The binder covers a surface of an Anaeromyxobacter peptidase that is made mostly of loops, with a short helical stretch at one side. Proline and aromatic side chains lie here among charged ones and exposed backbone. All structures and outcomes below are model predictions, and none has been tested in the laboratory.

Target sequence: MPARVTVLAVGSVQRPLLAEVGATLTHTFGPASHLGPSQATPVYAFNKDRQQYHSTAVLRRLAQLSQAALGPVVAVTDVDLFVPDAPFVFGEADRDARTAIVSLFRLGHGPDGRPAEPERLRRRLQAESIHELGHLLGLSHCQDARCAMFLSHKPSDSDRKQAGLCAACRSALGMG

The starting design, a 76-residue minibinder: MIVLSIYFPGNVEAEIQKELSKHKDVKFHLEKDEENVLDVYLDNGSYSNAYKIAKLLERYLKKKKPEAKVSIYGSR

Here is the predicted structure of the unmutated complex.
Amino acid sequence: MPARVTVLAVGSVQRPLLAEVGATLTHTFGPASHLGPSQATPVYAFNKDRQQYHSTAVLRRLAQLSQAALGPVVAVTDVDLFVPDAPFVFGEADRDARTAIVSLFRLGHGPDGRPAEPERLRRRLQAESIHELGHLLGLSHCQDARCAMFLSHKPSDSDRKQAGLCAACRSALGMG
Amino acid sequence: MIVLSIYFPGNVEAEIQKELSKHKDVKFHLEKDEENVLDVYLDNGSYSNAYKIAKLLERYLKKKKPEAKVSIYGSR
């Protein structure tokens, strides 16, 4: 288990949300959390045809900027992310670079397209941030839909997750 | 996996089942998510094919109720 985790914004993400993500990661995994330097909207990763940002490109840039970090980096972004073989992703983890990103863009809306309640967005962000750091620490996807390591296909899947890991995933990390 | 999340006030499961069955190369299953929301899980679809299906379903449903919406989700 690393000694610390860095949480930082990519784009326009409110500092209270970042602090809450940090606290959630510390509570769930143990490492102390620190706020890293905010990063600008990642225009270099924008794909005009998709109207989305390539998450792998963002992670590549973050890995370069985060080489001096004392542990994993978890970025939170307000932009919509994609990878070539999916319509979007909630996040992506690069274990080799010890860097992950999670997007709040789709977590903030209901199936009718209206904004979700702020508390629901925060809870969804907690679950998905745990998911991405779990990947950096070596966890695979879990089949328990209440575990943060369950693969969310849509925002309501995040609502069914606890802000935490199931017993099997905790055991896989040596946490008992 | 790709998920089409269908918002429609009322029960449209049978109609959606019938429309999707017309696409013989598509494997799918339906799950009711919450009130007025039906999810279509596409087990073997491509992103481009899923997008076409989503537009077709939304166009069909909007003829019945203009507030209908089909959102495309998924993960790798």

Each step makes one or more replacements in the binder and is compared with the reference, the best design up to that point.

## Step 1: Positions 3, 33, 47 and 73

With V3S+D33M+Y47M+Y73H, predicted binding comes out weaker than for the starting design. In the reference, binder V3 lies against target K154, and binder Y47 against target P87. Binder D33 forms salt bridges with target K154 and R160 and a hydrogen bond with S156, while binder Y73 rests on target F88, K154 and P155.

The variant cannot be placed reliably on the target. Methionine cannot form the aspartate's salt bridges, but any of the four replacements could contribute.

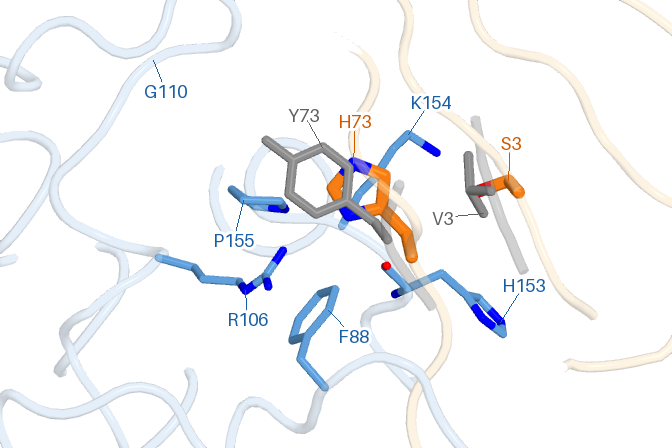
Y73H and V3S near target F88, H153, K154 and P155, with old side chains in gray, new ones in orange and target residues in blue. In every panel, a dashed line is a polar contact in that particular model; the description keeps to bonds found in a majority of the models.

## Step 2: The C-terminal residue

In a word, the prediction for R76F is worse. Binder R76 touches target V83 and E92 and forms a salt bridge with the latter. Phenylalanine yields no dependable model of the complex, which suggests that a nonpolar ring is a poor substitute for a positive charge beside this acidic loop.

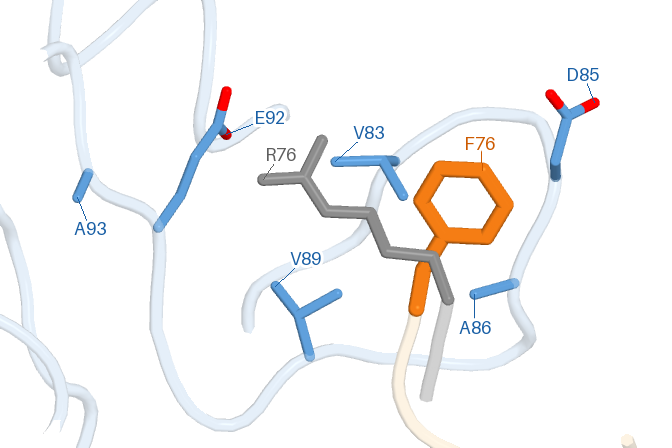
R76F with target V83, D85 and E92.

## Step 3: Strand 1 and helix 2

In the computational screen, V3I+Y47V is predicted to strengthen binding. Binder V47 sits against target A86 and P87, where tyrosine reached only P87. Binder I3 just grazes target H153 and K154. Elsewhere, binder Y51 gains a hydrogen bond to the backbone of target P87, although binder S75 loses contacts with target L151 and H153, and binder D39 keeps its salt bridge to target K154 without the close packing.

A smaller residue at 47 may let the helix settle against the loop, but the two replacements are not separated. Both are carried forward.

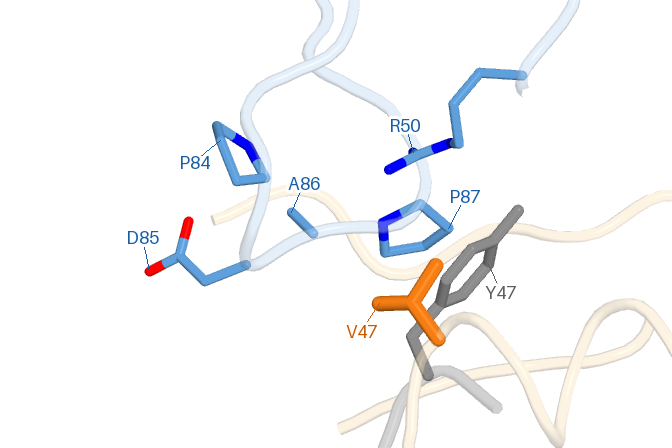
Y47V with target A86, P87 and their neighbors.

## Step 4: Strands 3 and 4

The predicted effect of D39Y+I72A on binding is detrimental. In the reference, binder D39 pairs with target K154, and binder I72 leans on target P87 while its backbone hydrogen-bonds to target R106. The variant has no well-defined bound position. Losing the charge, losing nonpolar bulk, or both could be responsible.

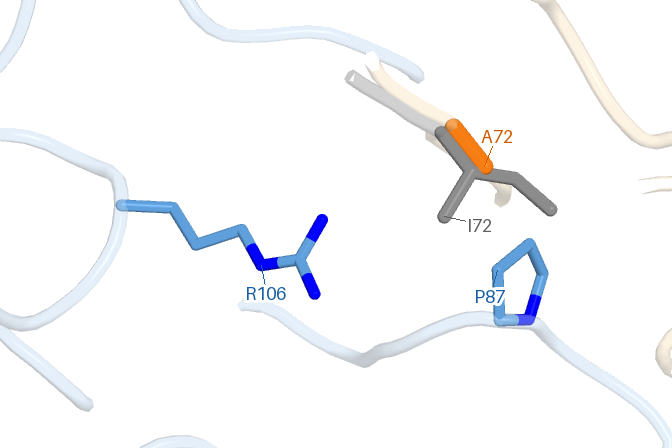
I72A with target P87 and R106.

## Step 5: Position 72

In the I72V variant, the modelled interaction with the target is greatly strengthened. Valine, one carbon smaller, keeps both the contact with target P87 and the backbone bond to target R106. The gains appear elsewhere: binder Y51 now hydrogen-bonds to target R106, and binder S75 bonds to the backbone of target F90 and lies against H153.

Valine suits a strand just as isoleucine does, and its smaller size probably lets the neighbors fit more closely. This variant becomes the reference.

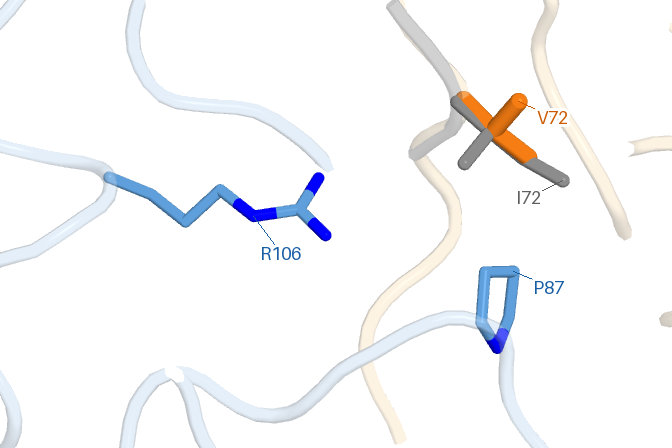
I72V with target P87 and R106.

## Step 6: Positions 32, 33, 45 and 64

With K32P+D33E+G45V+K64L, predicted binding comes out stronger than for the reference. Binder E33 keeps the aspartate's salt bridges to target K154 and R160 and its hydrogen bond to S156, so this basic patch accepts either acid. Binder positions 32, 45 and 64 make no lasting target contact before or after. The contacts do not explain the gain, and all four replacements are carried forward together.

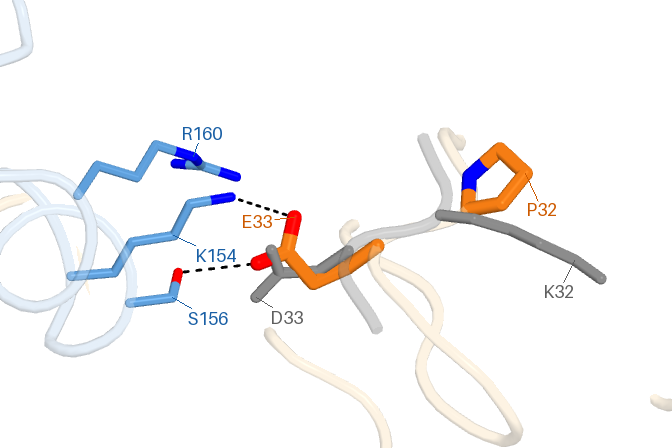
D33E and K32P with target K154, S156 and R160.

## Step 7: Both termini, with positions 7 and 51

The prediction for M1S+Y7H+Y51L+R76H is, in short, much worse. Binder S1 loses methionine's contact with target H153, and binder H7 keeps target D112 but not P111. Binder L51 touches target R50 instead of P87 and R106, forfeiting the tyrosine's hydrogen bonds. Binder R76, which in this reference pairs with target D85, becomes a histidine that touches D85 and A86 without a salt bridge.

Binder I2 and S75 also lose contacts. The losses are too widespread to assign to one replacement.

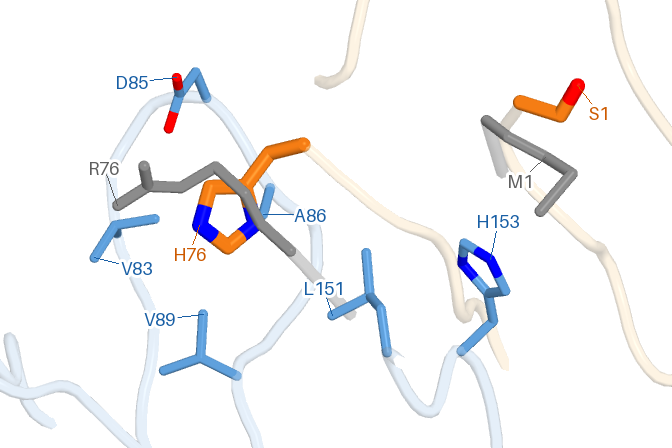
R76H and M1S with target V83, D85, A86 and H153.

## Step 8: Positions 41, 47, 73 and 74

The screen predicts that Y41F+V47L+Y73H+G74A weakens binding sharply. In the reference, binder Y41 only brushes target K154, V47 sits on target A86 and P87, and Y73 covers target F88, K154 and P155. Binder G74 makes a backbone-to-backbone hydrogen bond with target H153.

No credible complex emerges. Histidine offers less nonpolar surface than tyrosine, and alanine restricts the backbone more than glycine, but neither explanation is tested alone.

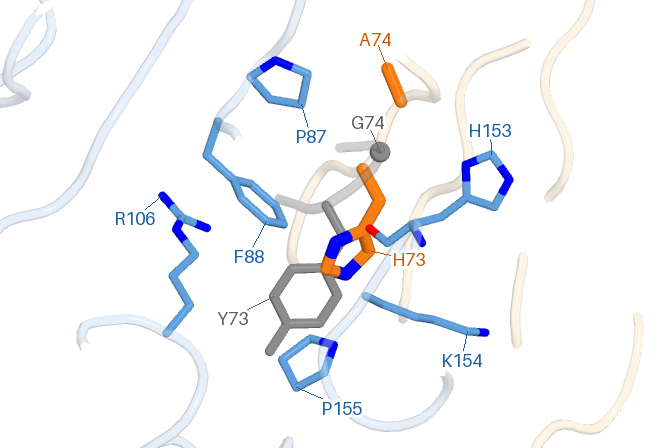
Y73H and G74A with target F88, H153, K154 and P155.

## Step 9: Both helices and strand 4

The computed effect of E13T+V47Y+Y51R+V72I on binding is strongly unfavorable. Binder position 13 stays clear of the target. Binder Y47 touches target R50 and P87 but loses A86, and binder I72 makes the same contacts as valine. Binder R51 forms a salt bridge with target D49 in place of the tyrosine's bonds to target P87 and R106.

The new charge pair evidently does not make up for leaving that site and reversing the earlier replacements at 47 and 72.

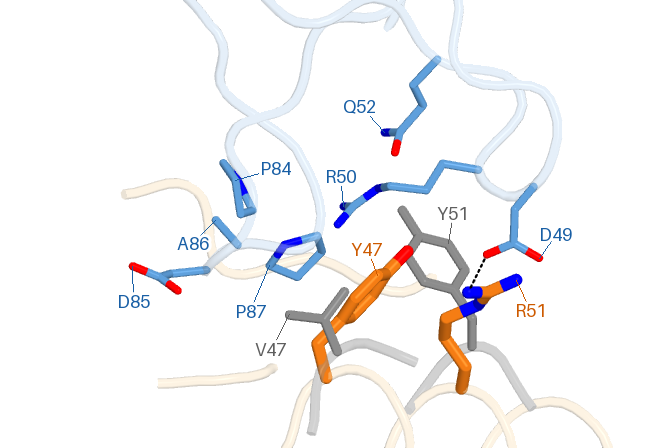
V47Y and Y51R with target D49, R50, A86 and P87.

## Step 10: Tryptophan at 51

In the Y51W variant, the predicted interaction is greatly weakened. Tyrosine rests on target P87 and hydrogen-bonds to its backbone and to R106, whereas tryptophan only skims target R50, Q52, P87 and R106. Binder V47 gains a contact with target D85, and binder Y73 one with target R106, without compensating.

An aromatic ring alone seems insufficient here. The site appears to need tyrosine's shape and hydroxyl group.

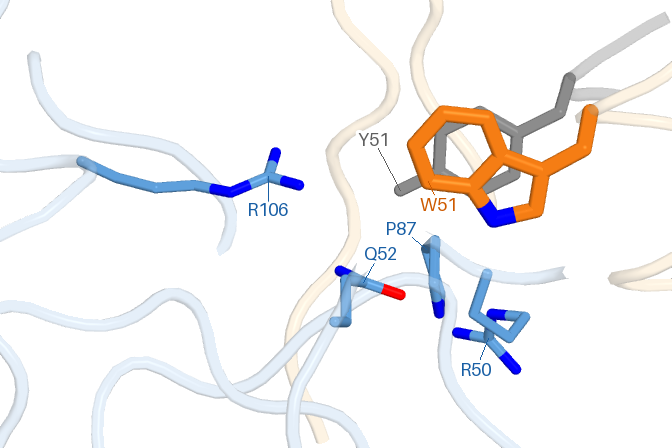
Y51W with target R50, Q52, P87 and R106.

## Step 11: Phenylalanine at 47 and 72

With V47F+V72F, modelled binding comes out far weaker than for the reference. Both residues keep their contacts, binder F47 adds target D85, and binder S75 gains a hydrogen bond to target H153. However, binder I2 and Y51 both lose their hold on target P87, including the tyrosine's bond to its backbone. One or both rings probably crowd these neighbors away from the proline.

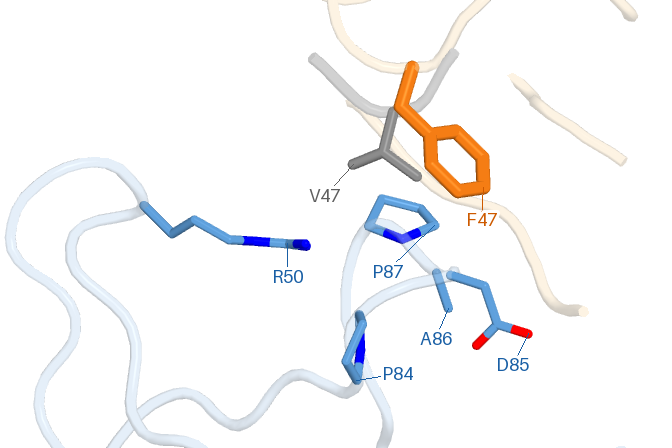
V47F with target D85, A86 and P87.

## Step 12: Positions 51 and 76

In a word, Y51I+R76A is predicted to be worse. Binder I51 touches target R50 and P87 but cannot make the tyrosine's hydrogen bonds. Binder A76 trades the salt bridge with target D85 for a backbone-to-backbone bond with the same residue.

Nearby contacts rearrange: binder V47, Y73 and S75 find new partners, while binder M1 and G74 let go of target H153, and S75 leaves target F88. The decline is milder than for Y51W, for reasons the contacts leave unclear.

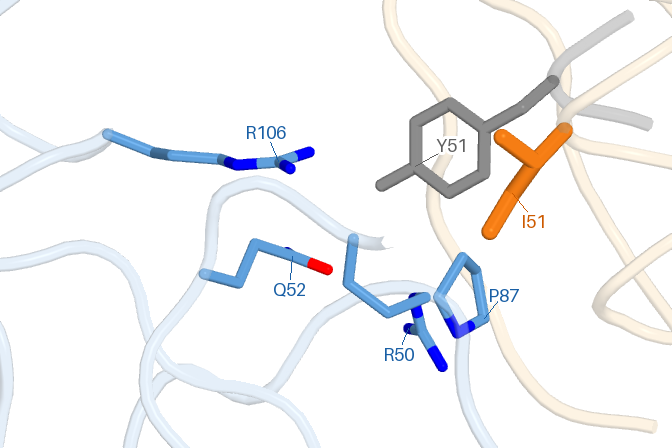
Y51I with target R50, P87 and R106.

## Step 13: Positions 3 and 51

In the screen, I3V+Y51L is predicted to reduce binding substantially. Binder V3 gives up isoleucine's faint contact with target H153 and K154. Binder L51 again reaches only target R50, and binder S75 loses its contacts with target F88 and F90. Because the same pattern at 51 appears in step 7, leucine is the likelier cause, though it is not isolated.

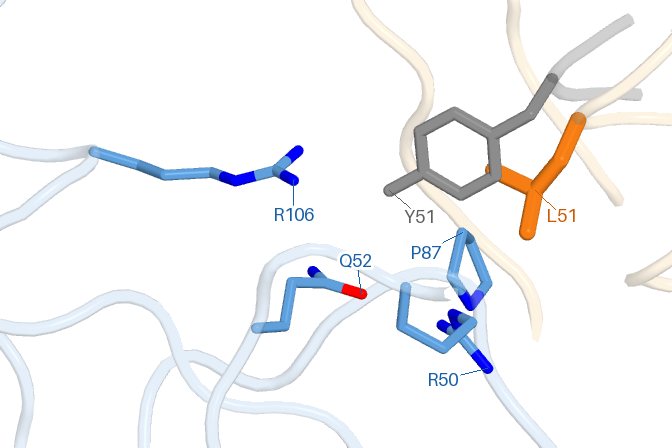
Y51L with target R50, P87 and R106.

## Step 14: Positions 7, 33, 41 and 51

The predicted effect of Y7L+E33R+Y41Q+Y51K on binding is severely detrimental. The replacements remove binder Y7 from target P111 and D112, binder Y41 from the edge of target K154, and binder Y51 from target P87 and R106. They also put arginine where glutamate paired with target K154 and R160.

The model cannot settle on a bound arrangement. Repulsion between like charges is plausible, but losing Y51 could be enough by itself.

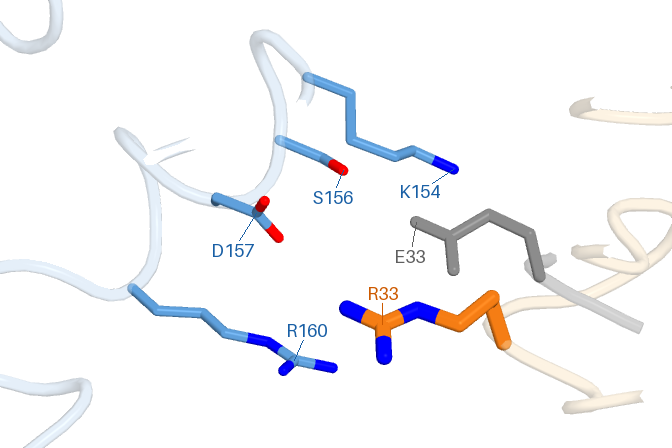
E33R with target K154, S156 and R160.

## Step 15: Positions 33, 51, 73 and 75

In the E33D+Y51I+Y73W+S75N variant, the computed interaction is much weakened. Binder D33 keeps the glutamate's contacts, and binder W73 keeps the tyrosine's while adding target R106. Binder I51 touches only target R50. Binder N75 stays near target F88 and H153 and picks up L151, but bonds to the backbone of target S152 instead of F90.

Binder V47 gains target D85, while binder I2 leaves target P87. With Y51 gone too, the merits of W73 and N75 cannot be judged.

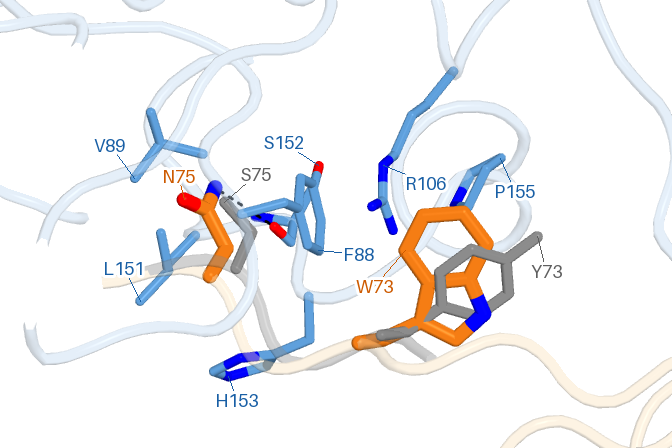
S75N and Y73W with target F88, R106, S152, H153 and P155.

## Step 16: Aspartate at 51

With Y51D, predicted binding comes out far weaker than for the reference. Aspartate holds no persistent target contact, and the only gain is closer contact between binder R76 and target D85. Although an acid could in principle pair with target R106, this one is probably too short, and it has no ring to lay against target P87.

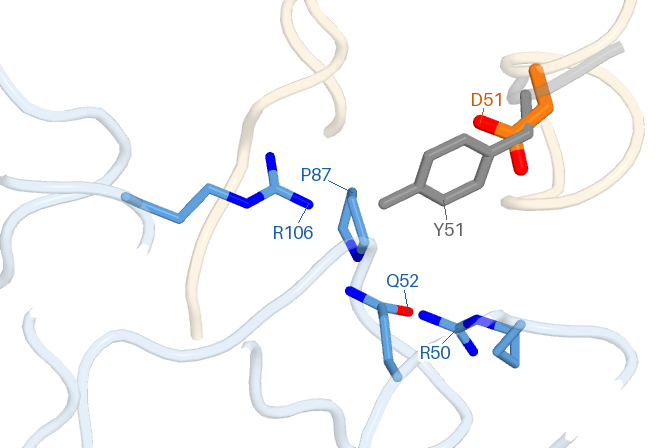
Y51D with target R50, Q52, P87 and R106.

## The resulting design

The best design is the one from step 6, carrying V3I+K32P+D33E+G45V+Y47V+K64L+I72V. It is predicted to bind far better than the starting design, and its interface is modelled with confidence.

Final sequence: MIILSIYFPGNVEAEIQKELSKHKDVKFHLEPEEENVLDVYLDNVSVSNAYKIAKLLERYLKKLKPEAKVSVYGSR

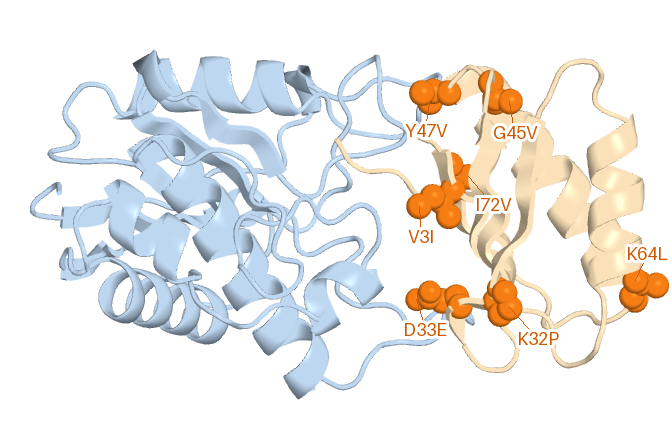
The final complex, with the target in pale blue, the binder in pale orange and side chains that differ from the start as orange spheres.

## What this target wants

The predictions favor a close fit around target P87 and R106. Tyrosine at binder position 51 has the firmest support: it packs on the proline and hydrogen-bonds to both residues, and every variant lacking it fares worse. Beside it, the predictions favor compact, branched side chains, with valine at 72 supported on its own and valine at 47 only in combination.

They also favor an acid at binder position 33, facing target K154 and R160, and arginine at 76 beside the target's acidic loop. Binder Y7 on target P111 and D112, D39 on K154, Y73 on F88, K154 and P155, and G74 and S75 along H153 and F90 complete the main interface. These are reasonable to keep, although none is varied alone.

The predictions argue against replacing Y51, placing large rings at both 47 and 72, and removing or reversing the charges that complement the target. A new contact at a replaced position is a poor guide when it costs the hydrogen bonds around target P87.